The starting design is a nanobody against a bacterial cytochrome c-552/4 domain-containing protein.

Target: MKRRFSPLVLLSTLALATGLIGQDFTYVGAAKCAICHKTEKQGQQYPIWQGTKHSQSFAALSSPQAAVVAKQANVQNPVESLDCLKCHAPLYEKAAELKAEGVTCEVCHGPGSEYKKLNIMKDKALSKQNGLIIYDSQDAIQKQCLTCHANAHGKSFDFAAALEKIKHNKPAE

Starting nanobody: DVQLQESGGGLVQAGGSLRLSCAASGSISKFLYLGWWRQAPGKEREFVARIQNGEYTYLADSVKGRFTISIDSAENTLALQMNRLKPEDTAVYYCFAARTRAYWGQGTQVTVSS

Co-folded model of the target and the binder:
């Protein structure tokens, strides 16, 4: 007596990918920060940034000096090269329309679509929940700086001097 | 593809004034960065002034209080008004415009005699 087993039920399990429902944050550009970060009473964070080389970093790629650096690095068009843009216009991939602003507020602080809202910006914990990056130690600040400044163009990086040039503390209330 | 052309350069006595203009072949109002740079003989090209987002101006310390940058929307031009000119302002002045791409003008010579 031969028992026939027929075990051909192919159960096609359709794996349903449950997407993470999270808050999407987008880059809004430095001009949106200027609305509330411009005046002396507000602490002049936008004018201070305007005075730094960070605000000029994309324009620098089109200079004659950049042409020399690009030839030495075998780069044909620095304004379109990822190797150059990762430091001179870091939002190139995520917000290409903001490229000409250079190294902006949102490069260090994260995308501001939510935390730029007044009721969120006034609450530090809520701002952090909505994409604001806050640097709460000099080690954390330096680590962020070194993502680009670690041996850039063969130059050493003086963190203390650099921090003095770019710091933009809120005024005391 | 945008072409930029400067005009208004020339020879001027110290203390005098010049107005530079930069004409664009496309709409100038669409750029995030509109500015002026300059290059003196034997020196690197240096920043002079810019307008960001058609509104936010910034001038180099060496020209603050003497130079003014503006947009003429009707003429589709960027302007640099240069007052109380010094011999140190002698340079080729370049118009610069950027959004996702960057464009330079060919430059205009400014010469300030003592």
């Amino acid at each position: 007596m031969k028992r026939r087993f027929s075990p051909l039920v192919l159960l096609s399990t359709l794996a349903l990918a449950t997407g993470l429902i999270g808050q999407d944050f987008t880059y809004v550009g430095a001009a949106k920060c200027a609305i509330c970060h411009k005046t002396e009473k507000q602490g002049q964070q936008y004018p201070i940034w305007q005075g730094t080389k960070h605000s000029q970093s994309f324009a620098a790629l089109s200079s004659p000096q950049a042409a020399v650096v690009a030839k030495q690095a075998n780069v044909q068009n620095p304004v379109e090269s990822l190797d150059c843009l990762k430091c001179h216009a870091p939002l190139y991939e995520k917000a290409a329309e903001l490229k000409a602003e250079g190294v902006t507020c949102e490069v260090c602080h994260g995308p501001g679509s939510e935390y730029k809202k007044l009721n969120i910006m006034k609450d530090k914990a809520l701002s952090k929940q909505n994409g604001l990056i806050i640097y709460d130690s000099q080690d954390a600040i330096q680590k962020q700086c070194l993502t680009c400044h670690a041996n850039a163009h063969g130059k050493s990086f003086d963190f203390a001097a650099a921090l003095e040039k770019i710091k933009h503390n809120k005024p005391a209330e | 593809d945008v072409q930029l052309q400067e005009s208004g350069g020339g020879l001027v006595q110290a203390g005098g004034s010049l107005r530079l203009s930069c004409a664009a072949s496309g709409s100038i109002s669409k750029f995030l960065y509109l500015g002026w740079w300059r290059q003196a003989p034997g020196k690197e090209r240096e920043f002079v002034a810019r307008i960001q987002n058609g509104e936010y101006t910034y001038l180099a310390d060496s020209v603050k209080g003497r130079f003014t940058i503006s947009i003429d929307s009707a003429e589709n031009t960027l302007a640099l008004q240069m007052n109380r000119l010094k011999p140190e302002d002698t340079a080729v002045y370049y118009c610069f415009a950027a959004r996702t791409r960057a464009y330079w003008g060919q430059g205009t010579q400014v010469t300030v005699s003592s």

All structures and outcomes here are computed predictions, with no assay behind them. Numbering runs sequentially along each chain, without an antibody scheme.

The nanobody sits on a mostly helical surface. Its CDR2 covers target Ala31, Tyr46, Trp49, Gln50 and Ser55, while CDR1 and CDR3 reach the region around target Ala59 and the stretch from Leu98 to Ala100. Framework residues extend the interface to target Ser62, Pro64 and Gln65. Each step mutates the best design so far, the template.

## Step 1: Ala98Leu

Ala98Leu in CDR3 is predicted to impair binding severely. Alanine rests against target Phe58, whereas the leucine variant cannot be placed reliably. The larger side chain may fit poorly here, and alanine stays.

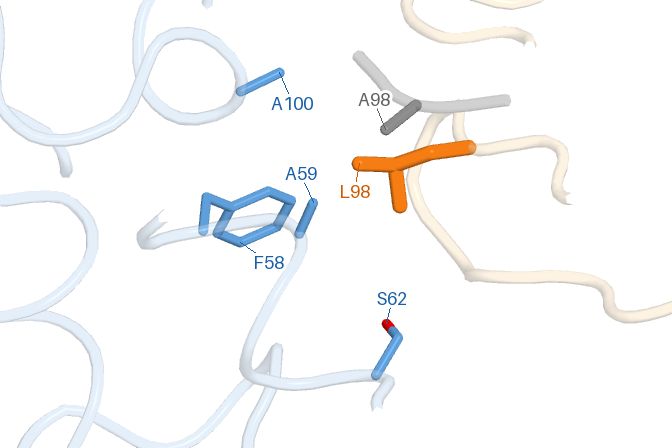
Ala98Leu near target Phe58 and Ala59, with the old side chain gray, the new one orange and target residues blue. Only one of the repeated predictions is pictured each time, with dashes for its possible hydrogen bonds; the discussion ignores those that don't recur across predictions.

## Step 2: Tyr58Trp

Predicted binding is improved by Tyr58Trp in CDR2. Tryptophan keeps tyrosine's contacts with target Gln50 and Gly51 and also reaches Pro47. Proline rings pack well on aromatic faces, which plausibly explains the gain. This becomes the template.

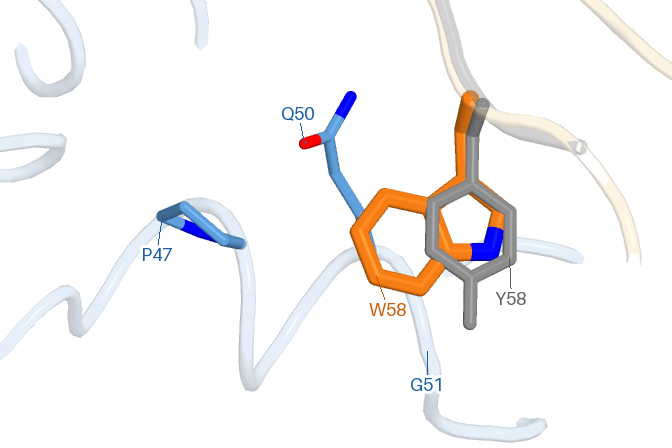
Tyr58Trp beside target Pro47, Gln50 and Gly51.

## Step 3: Gln52Tyr

Gln52Tyr in CDR2 is predicted to destabilize the complex greatly. Glutamine hydrogen-bonds to target Tyr46 and Gln50 and lies against Trp49. The variant has no dependable binding mode, perhaps because a rigid ring tipped with a hydroxyl is hard to accommodate. It is dropped.

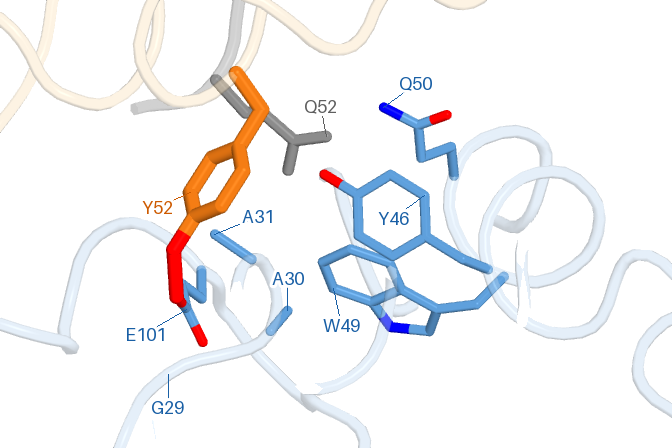
Gln52Tyr among target Tyr46, Trp49, Gln50 and Glu101.

## Step 4: Asn53Gln

With Asn53Gln in CDR2, predicted binding is sharply reduced. Asparagine touches target Ala31, but the longer amide finds no steady partner. Nearby, binder Tyr33 trades packing on target Gln56 for Ala100, and binder Gln52 gains a hydrogen bond to target Glu101. These shifts hardly explain so large a loss. The template stands.

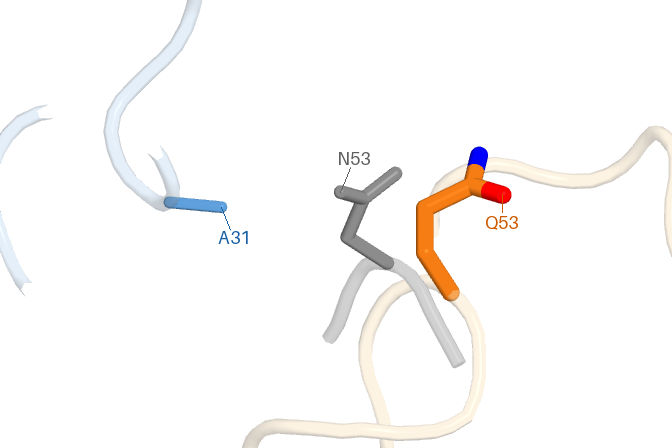
Asn53Gln next to target Ala31.

## Step 5: Leu32Phe, Tyr56Arg, Arg99Ser

Together, Leu32Phe, Tyr56Arg and Arg99Ser, one in each CDR, are predicted to diminish binding greatly. In the template, leucine contacts target Leu98 and Glu101, tyrosine covers target Ala31, Ala34 and Tyr46, and arginine's backbone pairs with that of target Ala100. The variant's placement is uncertain, no mutation can be singled out, and none is kept.

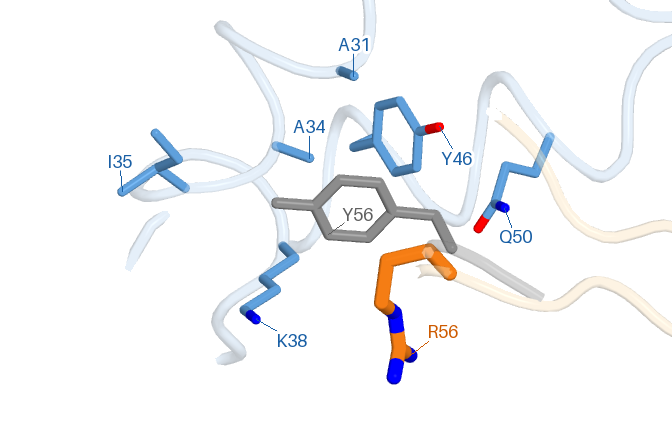
Tyr56Arg laid onto the earlier design's pose, near target Ala34, Lys38 and Tyr46.

## Step 6: Tyr33Asp, Asn53Tyr

Tyr33Asp in CDR1 with Asn53Tyr in CDR2 is predicted to boost binding greatly. Binder Tyr53 keeps the contact with target Ala31 and adds packing and a hydrogen bond to Glu101. Binder Asp33 gives up tyrosine's contacts with target Gln56 and Ala59 and only grazes Ala100. The new ring seems the likelier source of the gain, although neither mutation is isolated. Both enter the template.

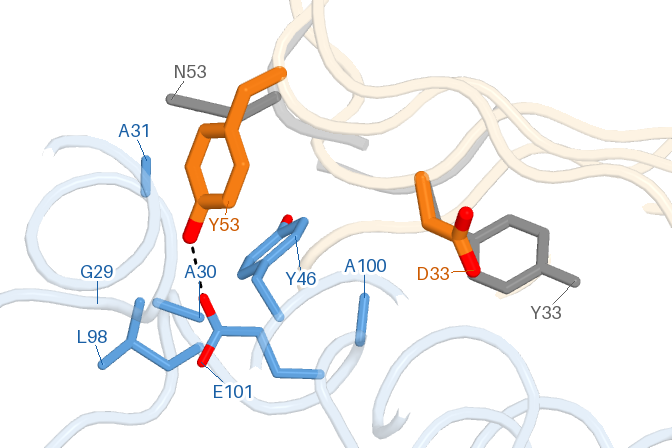
Asn53Tyr and Tyr33Asp with target Ala31, Ala100 and Glu101.

## Step 7: Gln52Phe, Tyr53Asn, Phe96Ile

Predicted binding is heavily reduced by Gln52Phe, Tyr53Asn and Phe96Ile. They remove the glutamine bonded to target Tyr46 and Gln50, the tyrosine on target Ala31 and Glu101, and the CDR3 ring on target Ala59. No reliable arrangement emerges. Undoing part of the previous step may contribute, and the set is discarded.

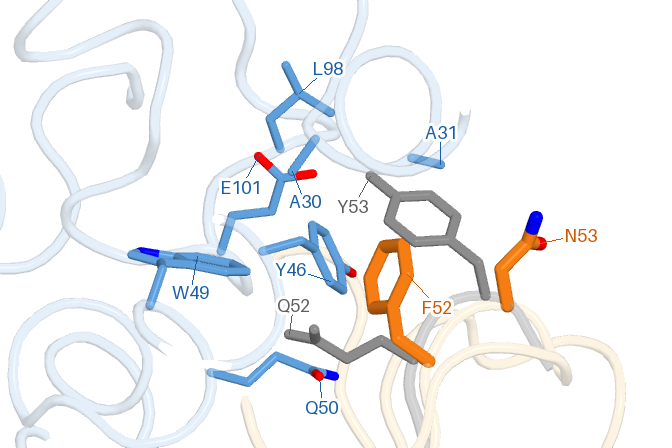
Tyr53Asn and Gln52Phe laid onto the earlier design's pose, near target Ala31, Trp49 and Glu101.

## Step 8: Arg50Gln, Tyr56Leu

The CDR2 pair Arg50Gln and Tyr56Leu is predicted to destabilize the complex severely. Arginine hydrogen-bonds to target Ser55 and the backbone of target Gln50, while tyrosine spans target Ala31, Ala34, Lys38 and Tyr46. Shorter side chains may not reach these partners, but the model is too uncertain to say. Neither is retained.

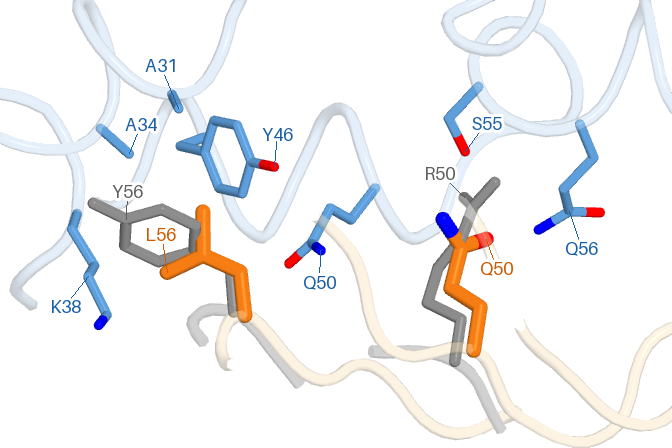
Tyr56Leu and Arg50Gln with target Ala34, Tyr46, Gln50 and Ser55.

## Step 9: Leu32Phe, Arg99Ser

Leu32Phe with Arg99Ser is predicted to impair binding greatly. Phenylalanine retains target Ala100 and Glu101 but loses Leu98. Serine lacks arginine's backbone bond to target Ala100, and binder Thr100 loses its own to target Lys99. This suggests that both loops sit less well on that stretch, and the template is unchanged.

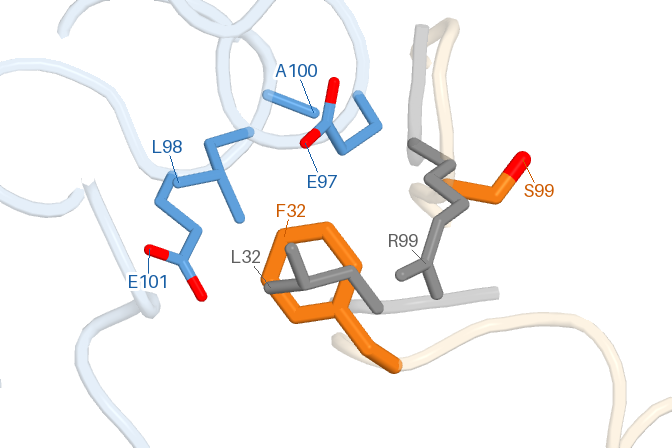
Leu32Phe and Arg99Ser by target Leu98, Ala100 and Glu101.

## Step 10: Asp33Tyr, Gln52Phe, Phe96Ile

Combining Asp33Tyr, Gln52Phe and Phe96Ile is predicted to stabilize the complex. The restored tyrosine again hydrogen-bonds to target Gln56 and lies on Ala59. Binder Phe52 exchanges glutamine's hydrogen bonds for packing across target Trp49, Ser55 and Glu101, while isoleucine keeps the contact with target Ala59. Framework Trp37 also gains target Ala60.

All three are carried forward, with the credit undivided. Step 7 shares two of them, so the difference presumably lies in having tyrosine at binder position 33, 53 or both.

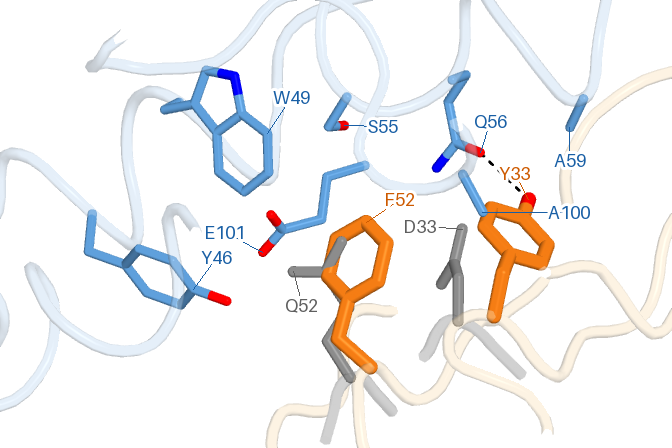
Gln52Phe and Asp33Tyr with target Trp49, Ser55, Gln56 and Ala59.

## Step 11: Phe52Tyr

Phe52Tyr is predicted to diminish binding sharply. The ring stays on target Trp49 and Glu101, and tyrosine adds a hydrogen bond to the Ser55 backbone. However, binder Arg50 loses its bond to that serine, and binder Thr57 its backbone bond to target Gln50. The hydroxyl apparently disrupts more than it adds, so phenylalanine remains.

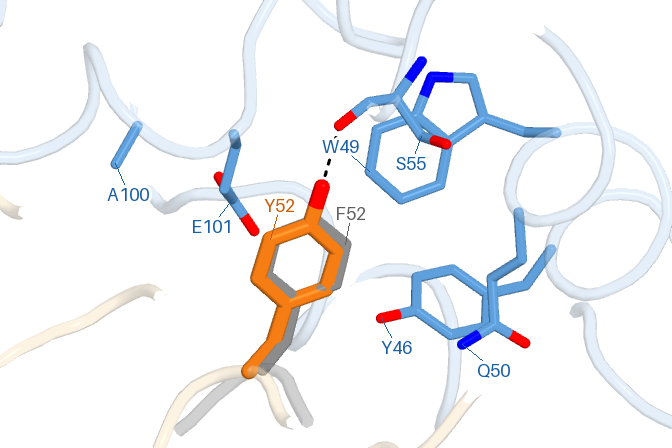
Phe52Tyr among target Trp49, Ser55 and Glu101.

## Step 12: Arg99Tyr

Predicted binding is essentially unchanged by Arg99Tyr in CDR3. The backbone bond to target Ala100 gives way to packing against target Glu97, seemingly an even trade. The template keeps arginine.

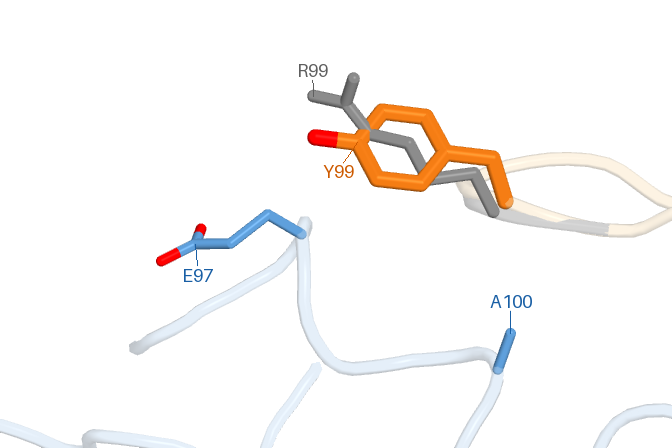
Arg99Tyr near target Glu97 and Ala100.

## Step 13: Tyr33Trp, Tyr56Ile, Arg101Lys

Tyr33Trp, Tyr56Ile and Arg101Lys are jointly predicted to impair binding severely. The original residues provide, respectively, a hydrogen bond to target Gln56, cover for target Ala31, Ala34 and Tyr46, and a salt bridge to target Glu80. Lysine preserves the charge, but without a trustworthy structure the cause stays unresolved. The variant is set aside.

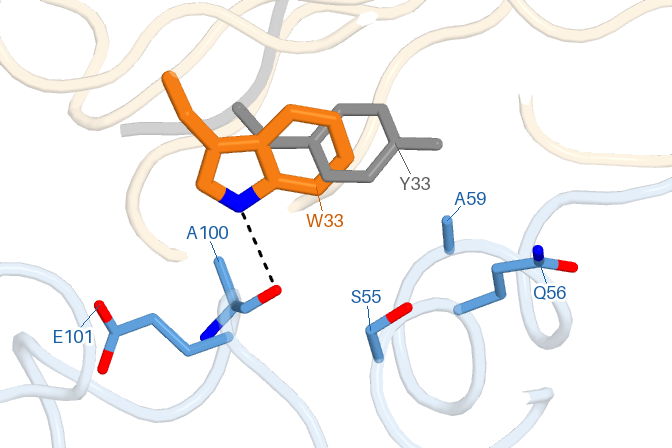
Tyr33Trp beside target Gln56, Ala59 and Ala100.

## Step 14: Tyr56Val, Ala98Leu

With Tyr56Val and Ala98Leu, predicted binding is greatly reduced. Valine touches target Tyr46 but loses Ala31 and Ala34. Leucine reaches beyond target Phe58 to Ala59 and Ala100, yet binder Arg50 and Phe52 both lose their hold on target Ser55. Given step 1, leucine alone could account for the loss, perhaps by shifting the interface. Neither is kept.

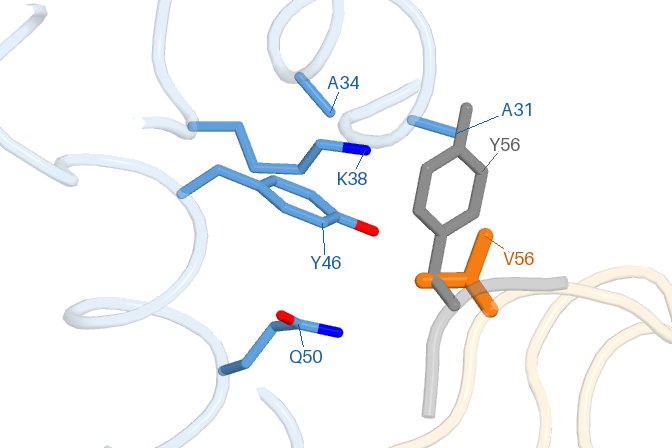
Tyr56Val with target Ala31, Ala34 and Tyr46.

## Step 15: Tyr56Arg, Arg99Gln, Arg101Asn

Tyr56Arg, Arg99Gln and Arg101Asn leave predicted binding about unchanged. The new arginine keeps contact with target Tyr46 but sits near the like charge of Lys38. Glutamine bonds to the backbone of target Glu97 in place of Ala100, and asparagine forfeits the salt bridge to target Glu80. The contacts do not explain why this costs so little. The template stays.

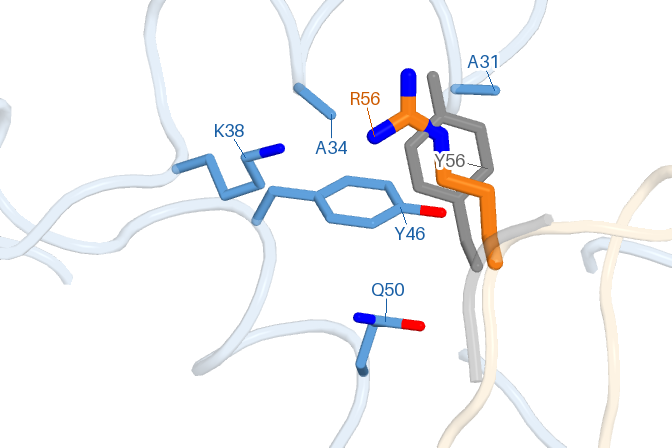
Tyr56Arg near target Lys38 and Tyr46.

## Step 16: Phe52Tyr, Tyr53Phe

Moving a hydroxyl between neighbours, through Phe52Tyr and Tyr53Phe, is predicted to destabilize the complex greatly. The template's rings lie on target Trp49 and Ala31 respectively and share Glu101, while the variant finds no convincing position. Step 11 suggests that Phe52Tyr is enough to explain this, leaving the effect of Tyr53Phe unknown. Both are dropped.

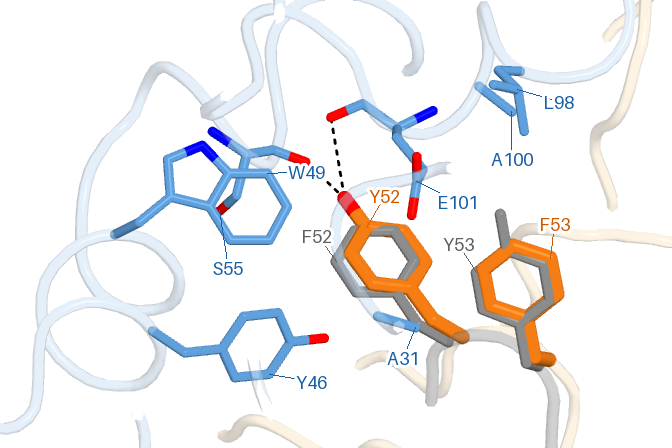
Phe52Tyr and Tyr53Phe with target Ala31, Trp49, Ser55 and Glu101.

## Step 17: Leu32Phe, Arg50Tyr

Leu32Phe plus Arg50Tyr is predicted to diminish binding severely. Rings replace the leucine on target Leu98, Ala100 and Glu101 and the arginine bonded to target Ser55. Either might be too bulky or rigid, but the complex cannot be modelled with confidence, and neither is adopted.

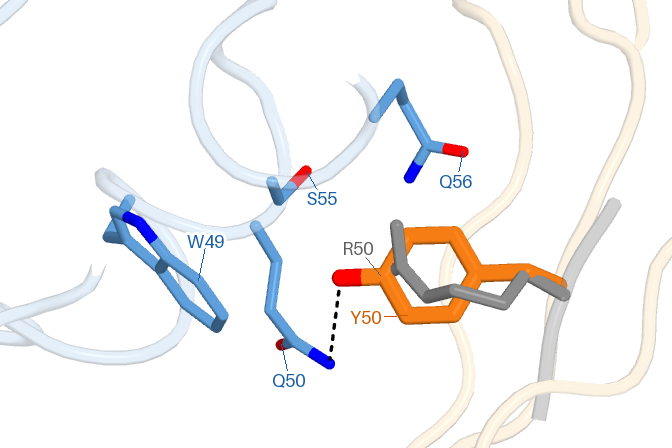
Arg50Tyr by target Trp49, Gln50, Ser55 and Gln56.

## The resulting design

The best design comes from step 10 and carries Gln52Phe, Asn53Tyr, Tyr58Trp and Phe96Ile. Its predicted binding is greatly improved over the start, and its interface is modelled confidently.

Final nanobody: DVQLQESGGGLVQAGGSLRLSCAASGSISKFLYLGWWRQAPGKEREFVARIFYGEYTWLADSVKGRFTISIDSAENTLALQMNRLKPEDTAVYYCIAARTRAYWGQGTQVTVSS

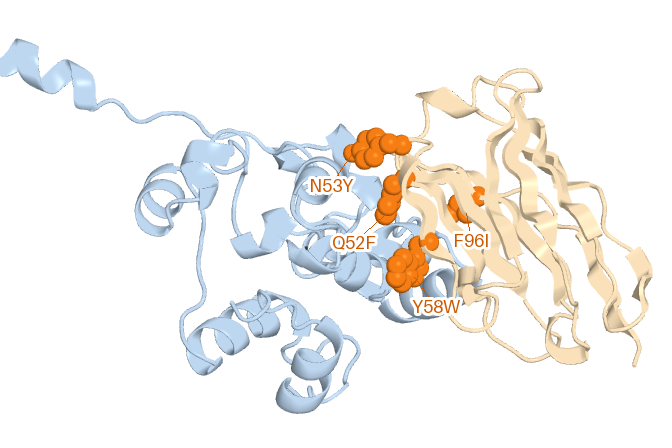
The final complex, with the target pale blue, the binder pale orange and side chains that differ from the start as orange spheres.

The predictions favor an aromatic CDR2: Phe52 against target Trp49 and Ser55, Tyr53 across target Ala31 and Glu101, and Trp58 on target Pro47. Of these gains, only tryptophan's is seen in isolation. Around them, the favored binder keeps Arg50 and Tyr33 hydrogen-bonded to target Ser55 and Gln56 respectively, aliphatic Leu32 on target Leu98, and small Ala98 against target Phe58.

Binder position 99 is more permissive and accepts tyrosine. Binder Tyr56 and the salt bridge from Arg101 appear replaceable in one combination, although every variant with an aliphatic residue at 56 fares poorly, always alongside other mutations. The clearest things to avoid in the binder are leucine at 98, tyrosine at 52 and glutamine at 53. The predictions also disfavor phenylalanine at 32 and replacing Arg50, on evidence from combined mutations only.